Design review: a two-helix minibinder against a Rieske domain-containing protein

The target is a bacterial Rieske domain-containing protein.

Target sequence: MLTLLKQIFLFPYLFMKGRFMKTSGTLDNLKNNTGKIVEIEGKKVAVYKNEKGEILKLSPICPHLGCIVEWEDKNKNWLCPCHKSAFNKEGKYISGPAKSDLPQI

Starting binder, the first template: NLLKKIINKLLDIRFKIVAKEMKKEIKKEAEEEGDEEAVEKAEKKIKEEYKAFKKMRIKSSEYLLN

Structure prediction before any mutation:
């Protein structure tokens, strides 16, 4: 676990990084069974494309403290970089301090 | 209570430093690409995100102390 000092330095940075991180902004070339953070109308959106090519849109806002989640392709899930809350590909809570789901939007 | 207030202040100061650094990077990139709107858009977004951060700052200090 991070020390108190590391948390004070890292949390504001990670909070802002996810919000300002450049993304390709398109769903072109998104493979099936893959997620991506995209920007739609100026907002970050967590997008999962299922095995049938169908798109699911999720809020990327971690319910714990508001950091933007990232796609972890190895485990096919969403992972919050701030405190490691994990959510499955459909946004259902798996583990960590968030203790609730990513809402569908 | 006092320790939570100190942590909240430190988080706020750190946020403002991060925001300045991001504006610097966006300004540098905007000058290279000729995107005159990028800095103004970033400033507006930073103001909006600071409001969200302030709400989370209180919860963050409570989390860090437990």
């Amino acid at each position: 676990m991070l020390t108190l000092l590391k948390q004070i330095f890292l949390f504001p940075y990670l909070f802002m990084k996810g919000r300002f991180m450049k993304t390709s902004g398109t769903l072109d070339n998104l493979k099936n069974n893959t997620g991506k953070i995209v920007e739609i109308e100026g907002k970050k959106v967590a997008v999962y494309k299922n095995e049938k090519g169908e798109i699911l849109k999720l809020s990327p806002i971690c319910p714990h403290l508001g950091c933007i989640v990232e796609w972890e392709d190895k485990n096919k899930n969403w992972l919050c970089p701030c405190h490691k809350s994990a959510f499955n590909k459909e946004g259902k809570y798996i583990s960590g301090p968030a203790k609730s789901d990513l809402p569908q939007i | 209570n006092l320790l939570k207030k100190i942590i909240n202040k430190l988080l706020d100061i750190r946020f403002k430093i991060v925001a300045k650094e991001m504006k610097k990077e966006i300004k540098k990139e905007a000058e290279e690409e000729g995107d005159e709107e990028a800095v103004e858009k970033a400033e507006k977004k930073i103001k909006e995100e600071y409001k969200a951060f302030k709400k989370m700052r209180i919860k963050s200090s409570e989390y860090l102390l437990n």

Structures and outcomes alike are computed, not measured: each verdict on binding below rests on a model's estimate of the interface.

1. The first design is F15L, in the binder's first helix. Should this replacement be made, recognition of the target is predicted to deteriorate. In the template, F15 lies against target M16. L15 keeps that contact and adds target P12, but binder I26, further along the helix, loses its contact with target F20. A likely reason is size: leucine fills less space than phenylalanine against this greasy surface. F15 stays in the template.

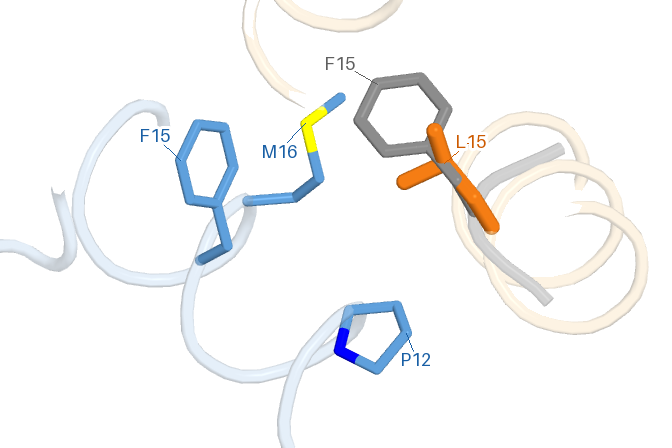
Close-up of F15L with target residues P12, F15 and M16; the old side chain is gray, the new one orange and the target blue. Each close-up shows one of several predicted models, with close polar atoms joined by dashes; the text follows the consensus of the predictions, so the two can differ.

2. Next comes I7V, near the start of the first helix. One would expect the I7V variant, compared with the template, to bind the target about as tightly. I7 sits against target L4 and I8, and V7 touches the same two residues. Valine is slightly smaller but equally nonpolar, which probably suits this pair of aliphatic side chains well enough. The template keeps I7.

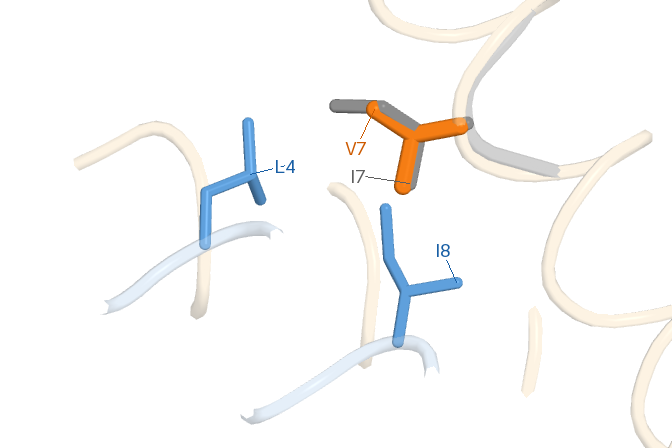
Close-up of I7V, with target residues L4 and I8.

3. Consider L11V + F53A, one replacement in each helix. Relative to the template, the predicted affinity of this binder for the target is lowered, and by a wide margin. L11 touches target I8 and P12, while F53 reaches target F11, P12 and F15. In the variant, neither V11 nor A53 is placed with any confidence. Both changes remove nonpolar bulk, the larger loss being at 53, so a poorly filled interface is a fair inference. The pair doesn't show which change matters more. Both are dropped.

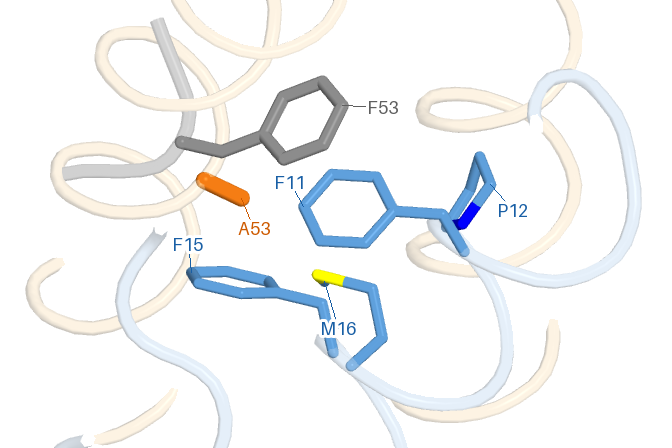
Close-up of F53A, with target residues F11, P12, F15 and M16.

4. This design is S60E, late in the second helix. Should the replacement be made, recognition of the target is predicted to improve. S60 already touches target F11 and L65. E60 keeps both contacts and adds a hydrogen bond to target H83, and nearby binder M56 now also reaches target F15. The new polar partner for H83 is the likeliest source of the gain. S60E is carried forward, and the template now has E60.

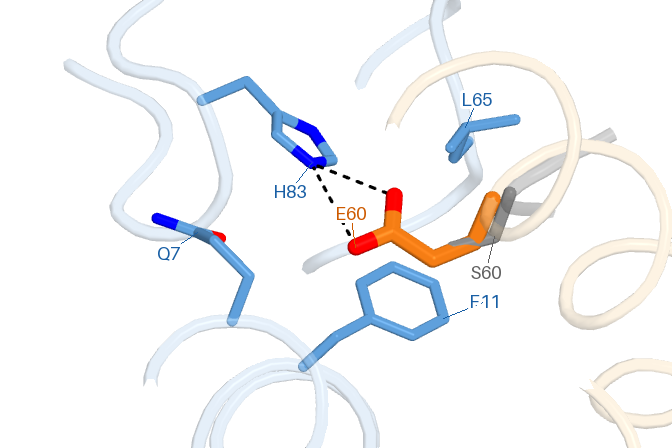
Close-up of S60E, with target residues Q7, F11, L65 and H83.

5. Next is K45H, in the second helix. One would expect the K45H variant, compared with the template, to bind the target far more weakly. K45 hydrogen-bonds to the backbone of target R19 and lies along R19 and F20, even though its charge is close to that of target K44. H45 relieves that like-charge contact but keeps only F20. The loss of the hydrogen bond and of the R19 contact probably outweighs the relief. K45 stays.

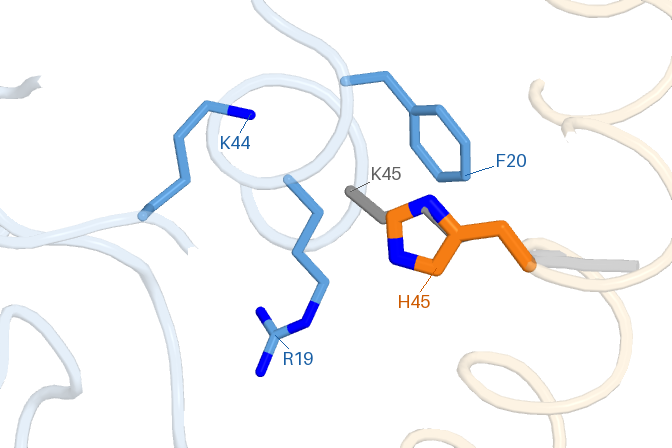
Close-up of K45H, with target residues R19, F20 and K44.

6. Consider V18M, midway along the first helix. Relative to the template, the predicted affinity of this binder for the target is lowered. V18 touches target Y13 and M16; M18 holds both and adds P12. Elsewhere, binder K45 loses its contact with target R19. The longer methionine may fit less neatly than compact valine, but the contacts alone don't settle the matter. V18 stays.

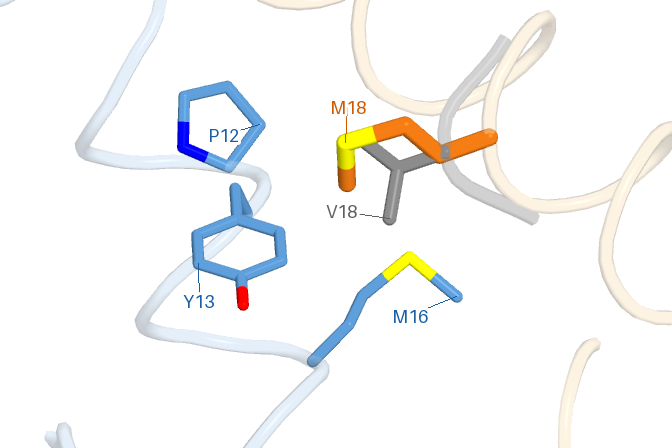
Close-up of V18M, with target residues P12, Y13 and M16.

7. This design is R14I + Y63F, again with one replacement in each helix. Should both be made, recognition of the target is predicted to continue much as before. R14 hydrogen-bonds to the backbone of target F9 and touches F9 and P12; I14 gives up the bond but adds a contact with target I8. At 63, tyrosine and phenylalanine touch the same target residues, H64, H83 and P97. Perhaps the added nonpolar contact offsets the lost bond, though the pair cannot separate the two effects. The template is unchanged.

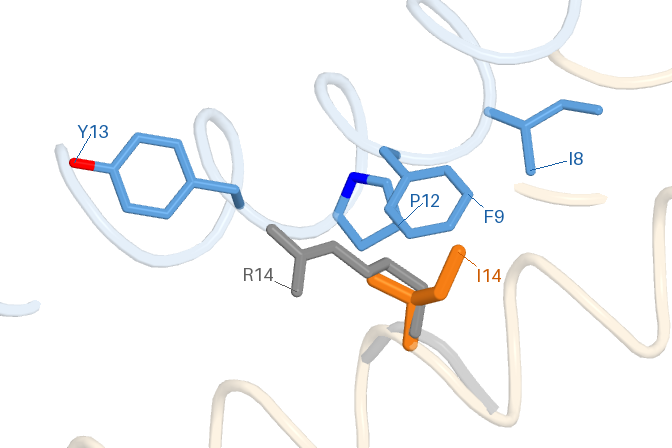
Close-up of R14I, with target residues I8, F9, P12 and Y13.

8. Next is E49Q + F53K, both in the second helix. One would expect this variant, compared with the template, to bind the target far more weakly. E49 forms a salt bridge with target R19, and F53 sits among target F11, P12 and F15. Neither Q49 nor K53 settles into a confident position. Glutamine lacks the charge to pair with arginine, and lysine puts a charge where the surroundings are nonpolar; either could contribute, and their shares are unknown. Both are set aside.

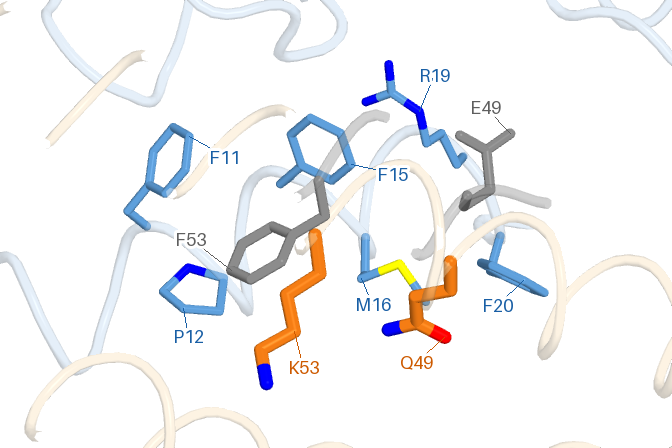
Close-up of E49Q + F53K, laid onto the earlier design's pose, with target residues F11, P12, F15, M16, R19 and F20.

9. Consider R14L + E49L. Relative to the template, the predicted affinity of this binder for the target is lowered. L14 swaps the hydrogen bond to the backbone of target F9 for an extra contact with I8. L49 still touches target R19 and gains F20, but it cannot form the salt bridge. Binder I7 and L10 also lose contacts, with target L4 and I8 respectively. The lost charge pair is a plausible cause, though R14L may share the blame. The template keeps R14 and E49.

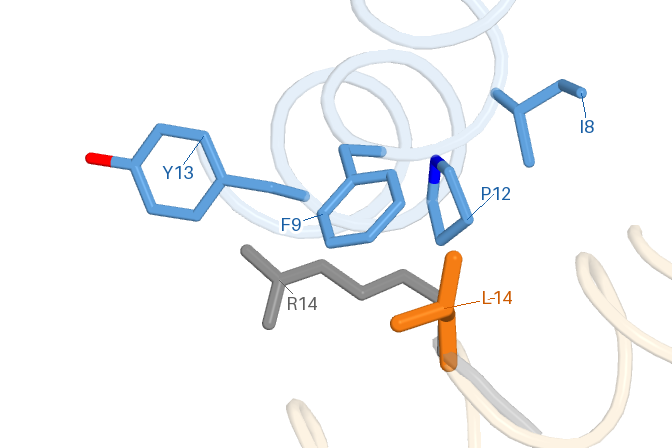
Close-up of R14L, with target residues I8, F9, P12 and Y13.

10. This design is I46Y + L64T, in the second helix. Should both replacements be made, recognition of the target is predicted to deteriorate badly. I46 rests against target F20, whereas Y46 makes only marginal contact with it. L64 touches target L4 and Q7; T64 keeps Q7, adds a hydrogen bond to it, and exchanges L4 for T3. The shared theme is weaker nonpolar contact, which the new hydrogen bond apparently doesn't repay. Neither replacement can be blamed alone, and neither is kept.

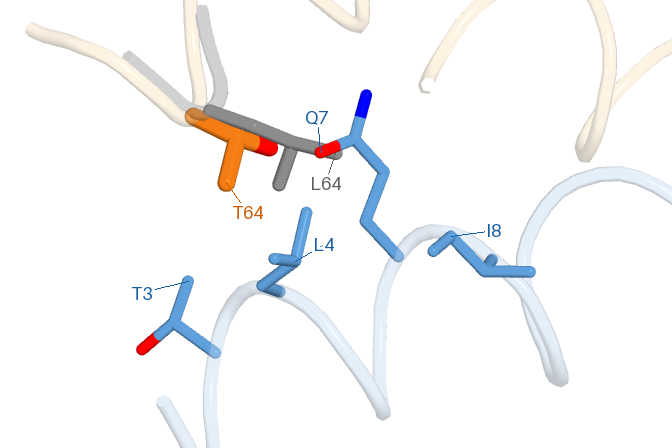
Close-up of L64T, with target residues T3, L4, Q7 and I8.

11. Next is M56W, in the second helix. One would expect the M56W variant, compared with the template, to bind the target more weakly. M56 touches target F15 and L65. W56 keeps both and adds H64 and G66, while binder K45 loses its contact with target R19. More contacts at 56 therefore don't bring a better prediction; tryptophan's bulk may disturb the fit elsewhere. M56 stays.

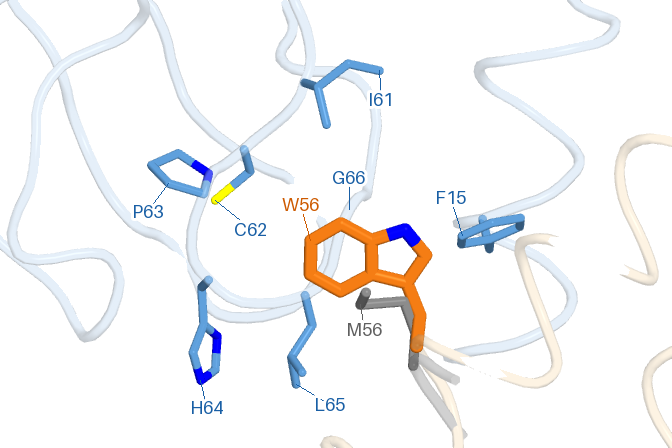
Close-up of M56W, with target residues F15, I61, C62, P63, H64, L65 and G66.

12. Consider M56F + K59R. Relative to the template, the predicted affinity of this binder for the target is lowered. F56 retains target F15 and L65 and adds G66. R59 keeps the contact K59 had with target L65 and gains a hydrogen bond to the backbone of H64. On paper both changes add contacts, so the contacts don't explain the decline, nor does the pair show which replacement causes it. M56 and K59 remain.

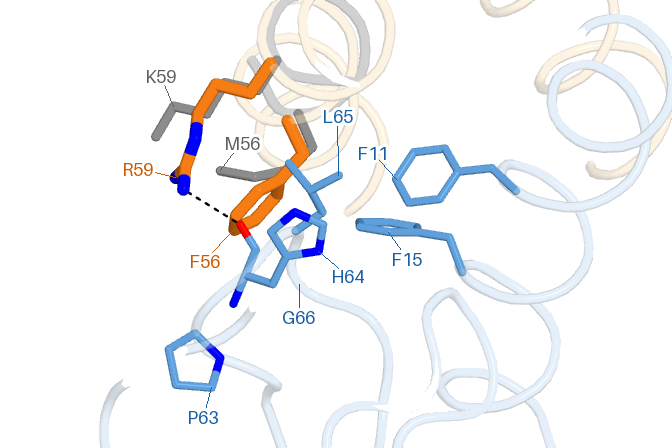
Close-up of M56F + K59R, with target residues F11, F15, P63, H64, L65 and G66.

13. This design is Y63K, near the end of the second helix. Should the replacement be made, recognition of the target is predicted to deteriorate sharply. Y63 touches target H64, H83 and P97; K63 still reaches the two histidines but loses the proline. The likely reason is the loss of the aromatic ring, since a flexible charged chain is a poor substitute for it against proline. Y63 stays.

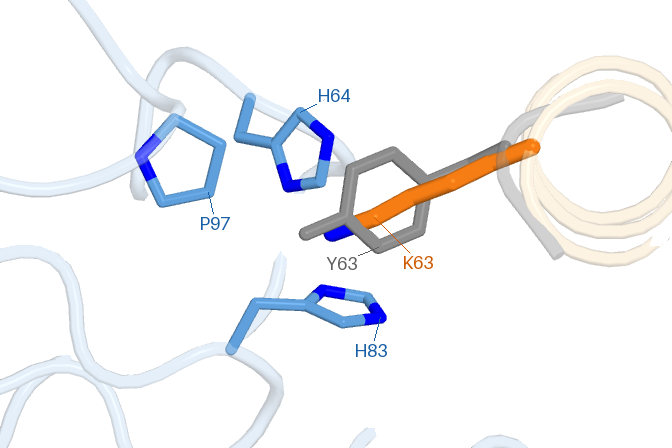
Close-up of Y63K, with target residues H64, H83 and P97.

14. Next is L3M + A52V, the first near the start of helix one and the second in helix two. One would expect this variant, compared with the template, to bind the target more tightly. Neither L3 nor M3 has a steady target contact. A52 only grazes target F15, while V52 rests firmly against it. The added nonpolar contact at 52 is the natural explanation, but L3M is not tested alone. Both replacements are carried forward, so the template now has M3, V52 and E60.

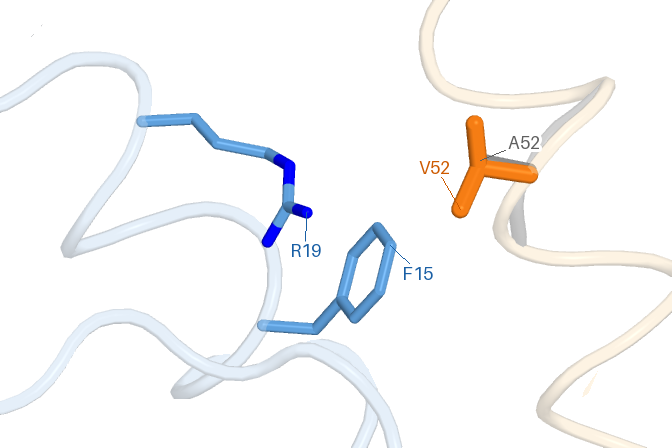
Close-up of A52V, with target residues F15 and R19.

15. Consider N1S + K45H. Relative to the template, the predicted affinity of this binder for the target is lowered. Residue 1, in the loop before the first helix, has no steady target contact as either asparagine or serine. H45 again keeps target F20 while losing R19, including the hydrogen bond to its backbone. That loss is the likelier cause, in line with K45H on its own. The template keeps N1 and K45.

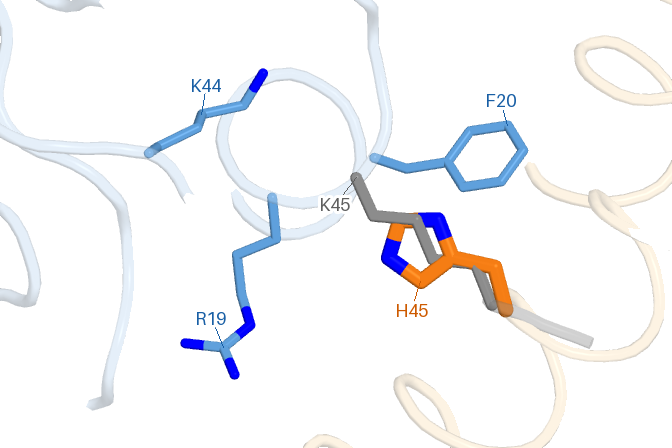
Close-up of K45H in the updated template, with target residues R19, F20 and K44.

16. This design returns to I7V, now in the updated template. Should the replacement be made, recognition of the target is predicted to continue essentially unaltered. Both isoleucine and valine touch target L4 and I8, so the small difference in size seems not to matter here. I7 is retained.

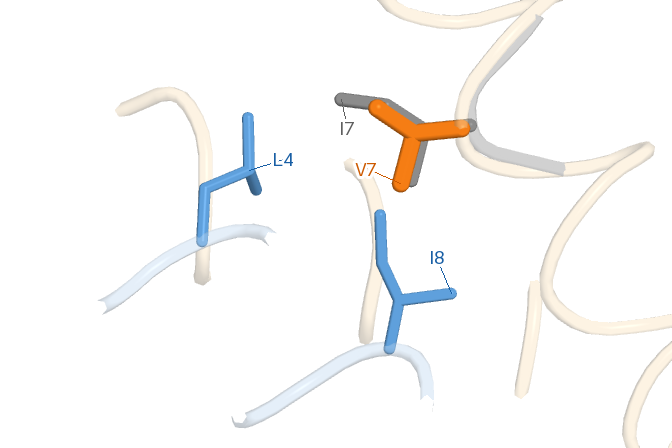
Close-up of I7V in the updated template, with target residues L4 and I8.

17. Next is E32K, towards the end of the first helix. One would expect the E32K variant, compared with the template, to bind the target about as tightly. Neither side chain has a steady target contact, so even a reversal of charge probably has little to act on. E32 stays.

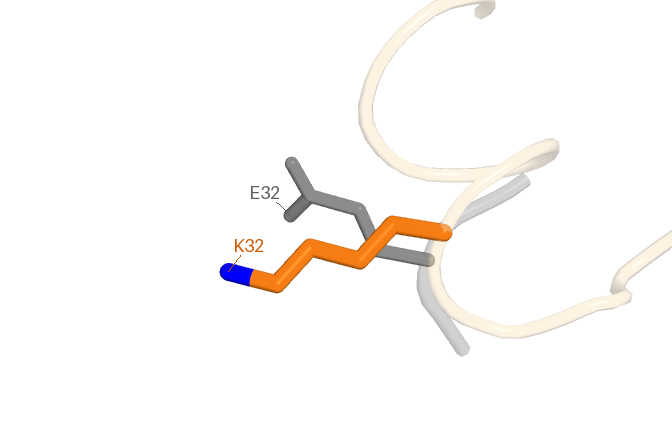
Close-up of E32K, with no target residue near enough to be drawn.

18. Consider E40K, early in the second helix. Relative to the template, the predicted affinity of this binder for the target is neither raised nor lowered appreciably. Here too, glutamate and lysine both lack a steady target contact, which fits the flat result. E40 stays.

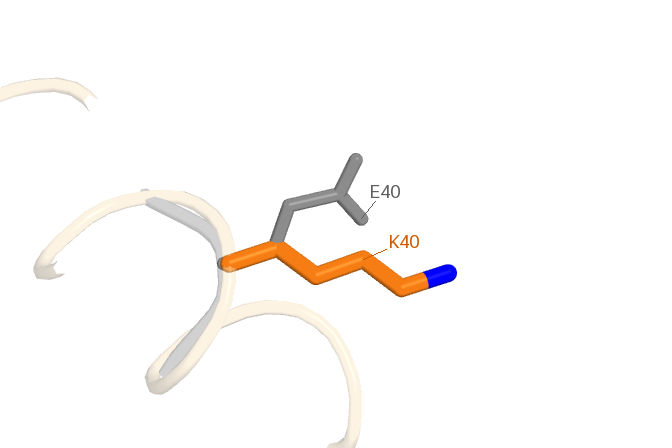
Close-up of E40K, with no target residue near enough to be drawn.

The overall best design is the starting binder with S60E, L3M and A52V, and it is predicted to bind far better than the start.

Final binder: NLMKKIINKLLDIRFKIVAKEMKKEIKKEAEEEGDEEAVEKAEKKIKEEYKVFKKMRIKESEYLLN

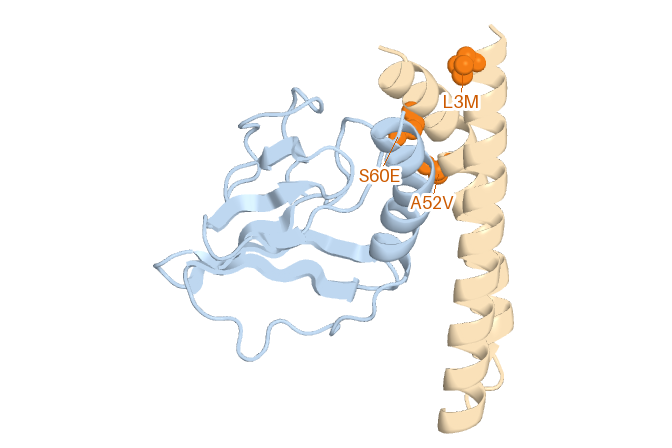
The whole final complex, with the target in pale blue, the binder in pale orange and the side chains that differ from the start as orange spheres.

What this target wants from a binder, as far as the predictions go, is a nonpolar face with a few well-placed polar contacts. On the first helix, they favor phenylalanine at 15 over leucine and valine at 18 over methionine, while position 7 accepts isoleucine or valine. On the second, valine at 52 looks useful beside target F15, though it is tested only with L3M. Phenylalanine at 53 appears important among target F11, P12 and F15, but both of its replacements come with a partner. Position 63 favors an aromatic side chain: lysine fares badly, while phenylalanine is tolerated alongside R14I.

Among polar positions, the predictions favor glutamate at 60 for target H83 and lysine at 45 for the backbone of R19. Glutamate at 49, paired with the charge of R19, also seems worth keeping, though it is never tested alone. Best avoided are histidine at 45, tryptophan at 56 and, less certainly, phenylalanine at 56. Extra contacts are no guarantee of a better prediction. Positions 32 and 40, away from the target, appear free to vary.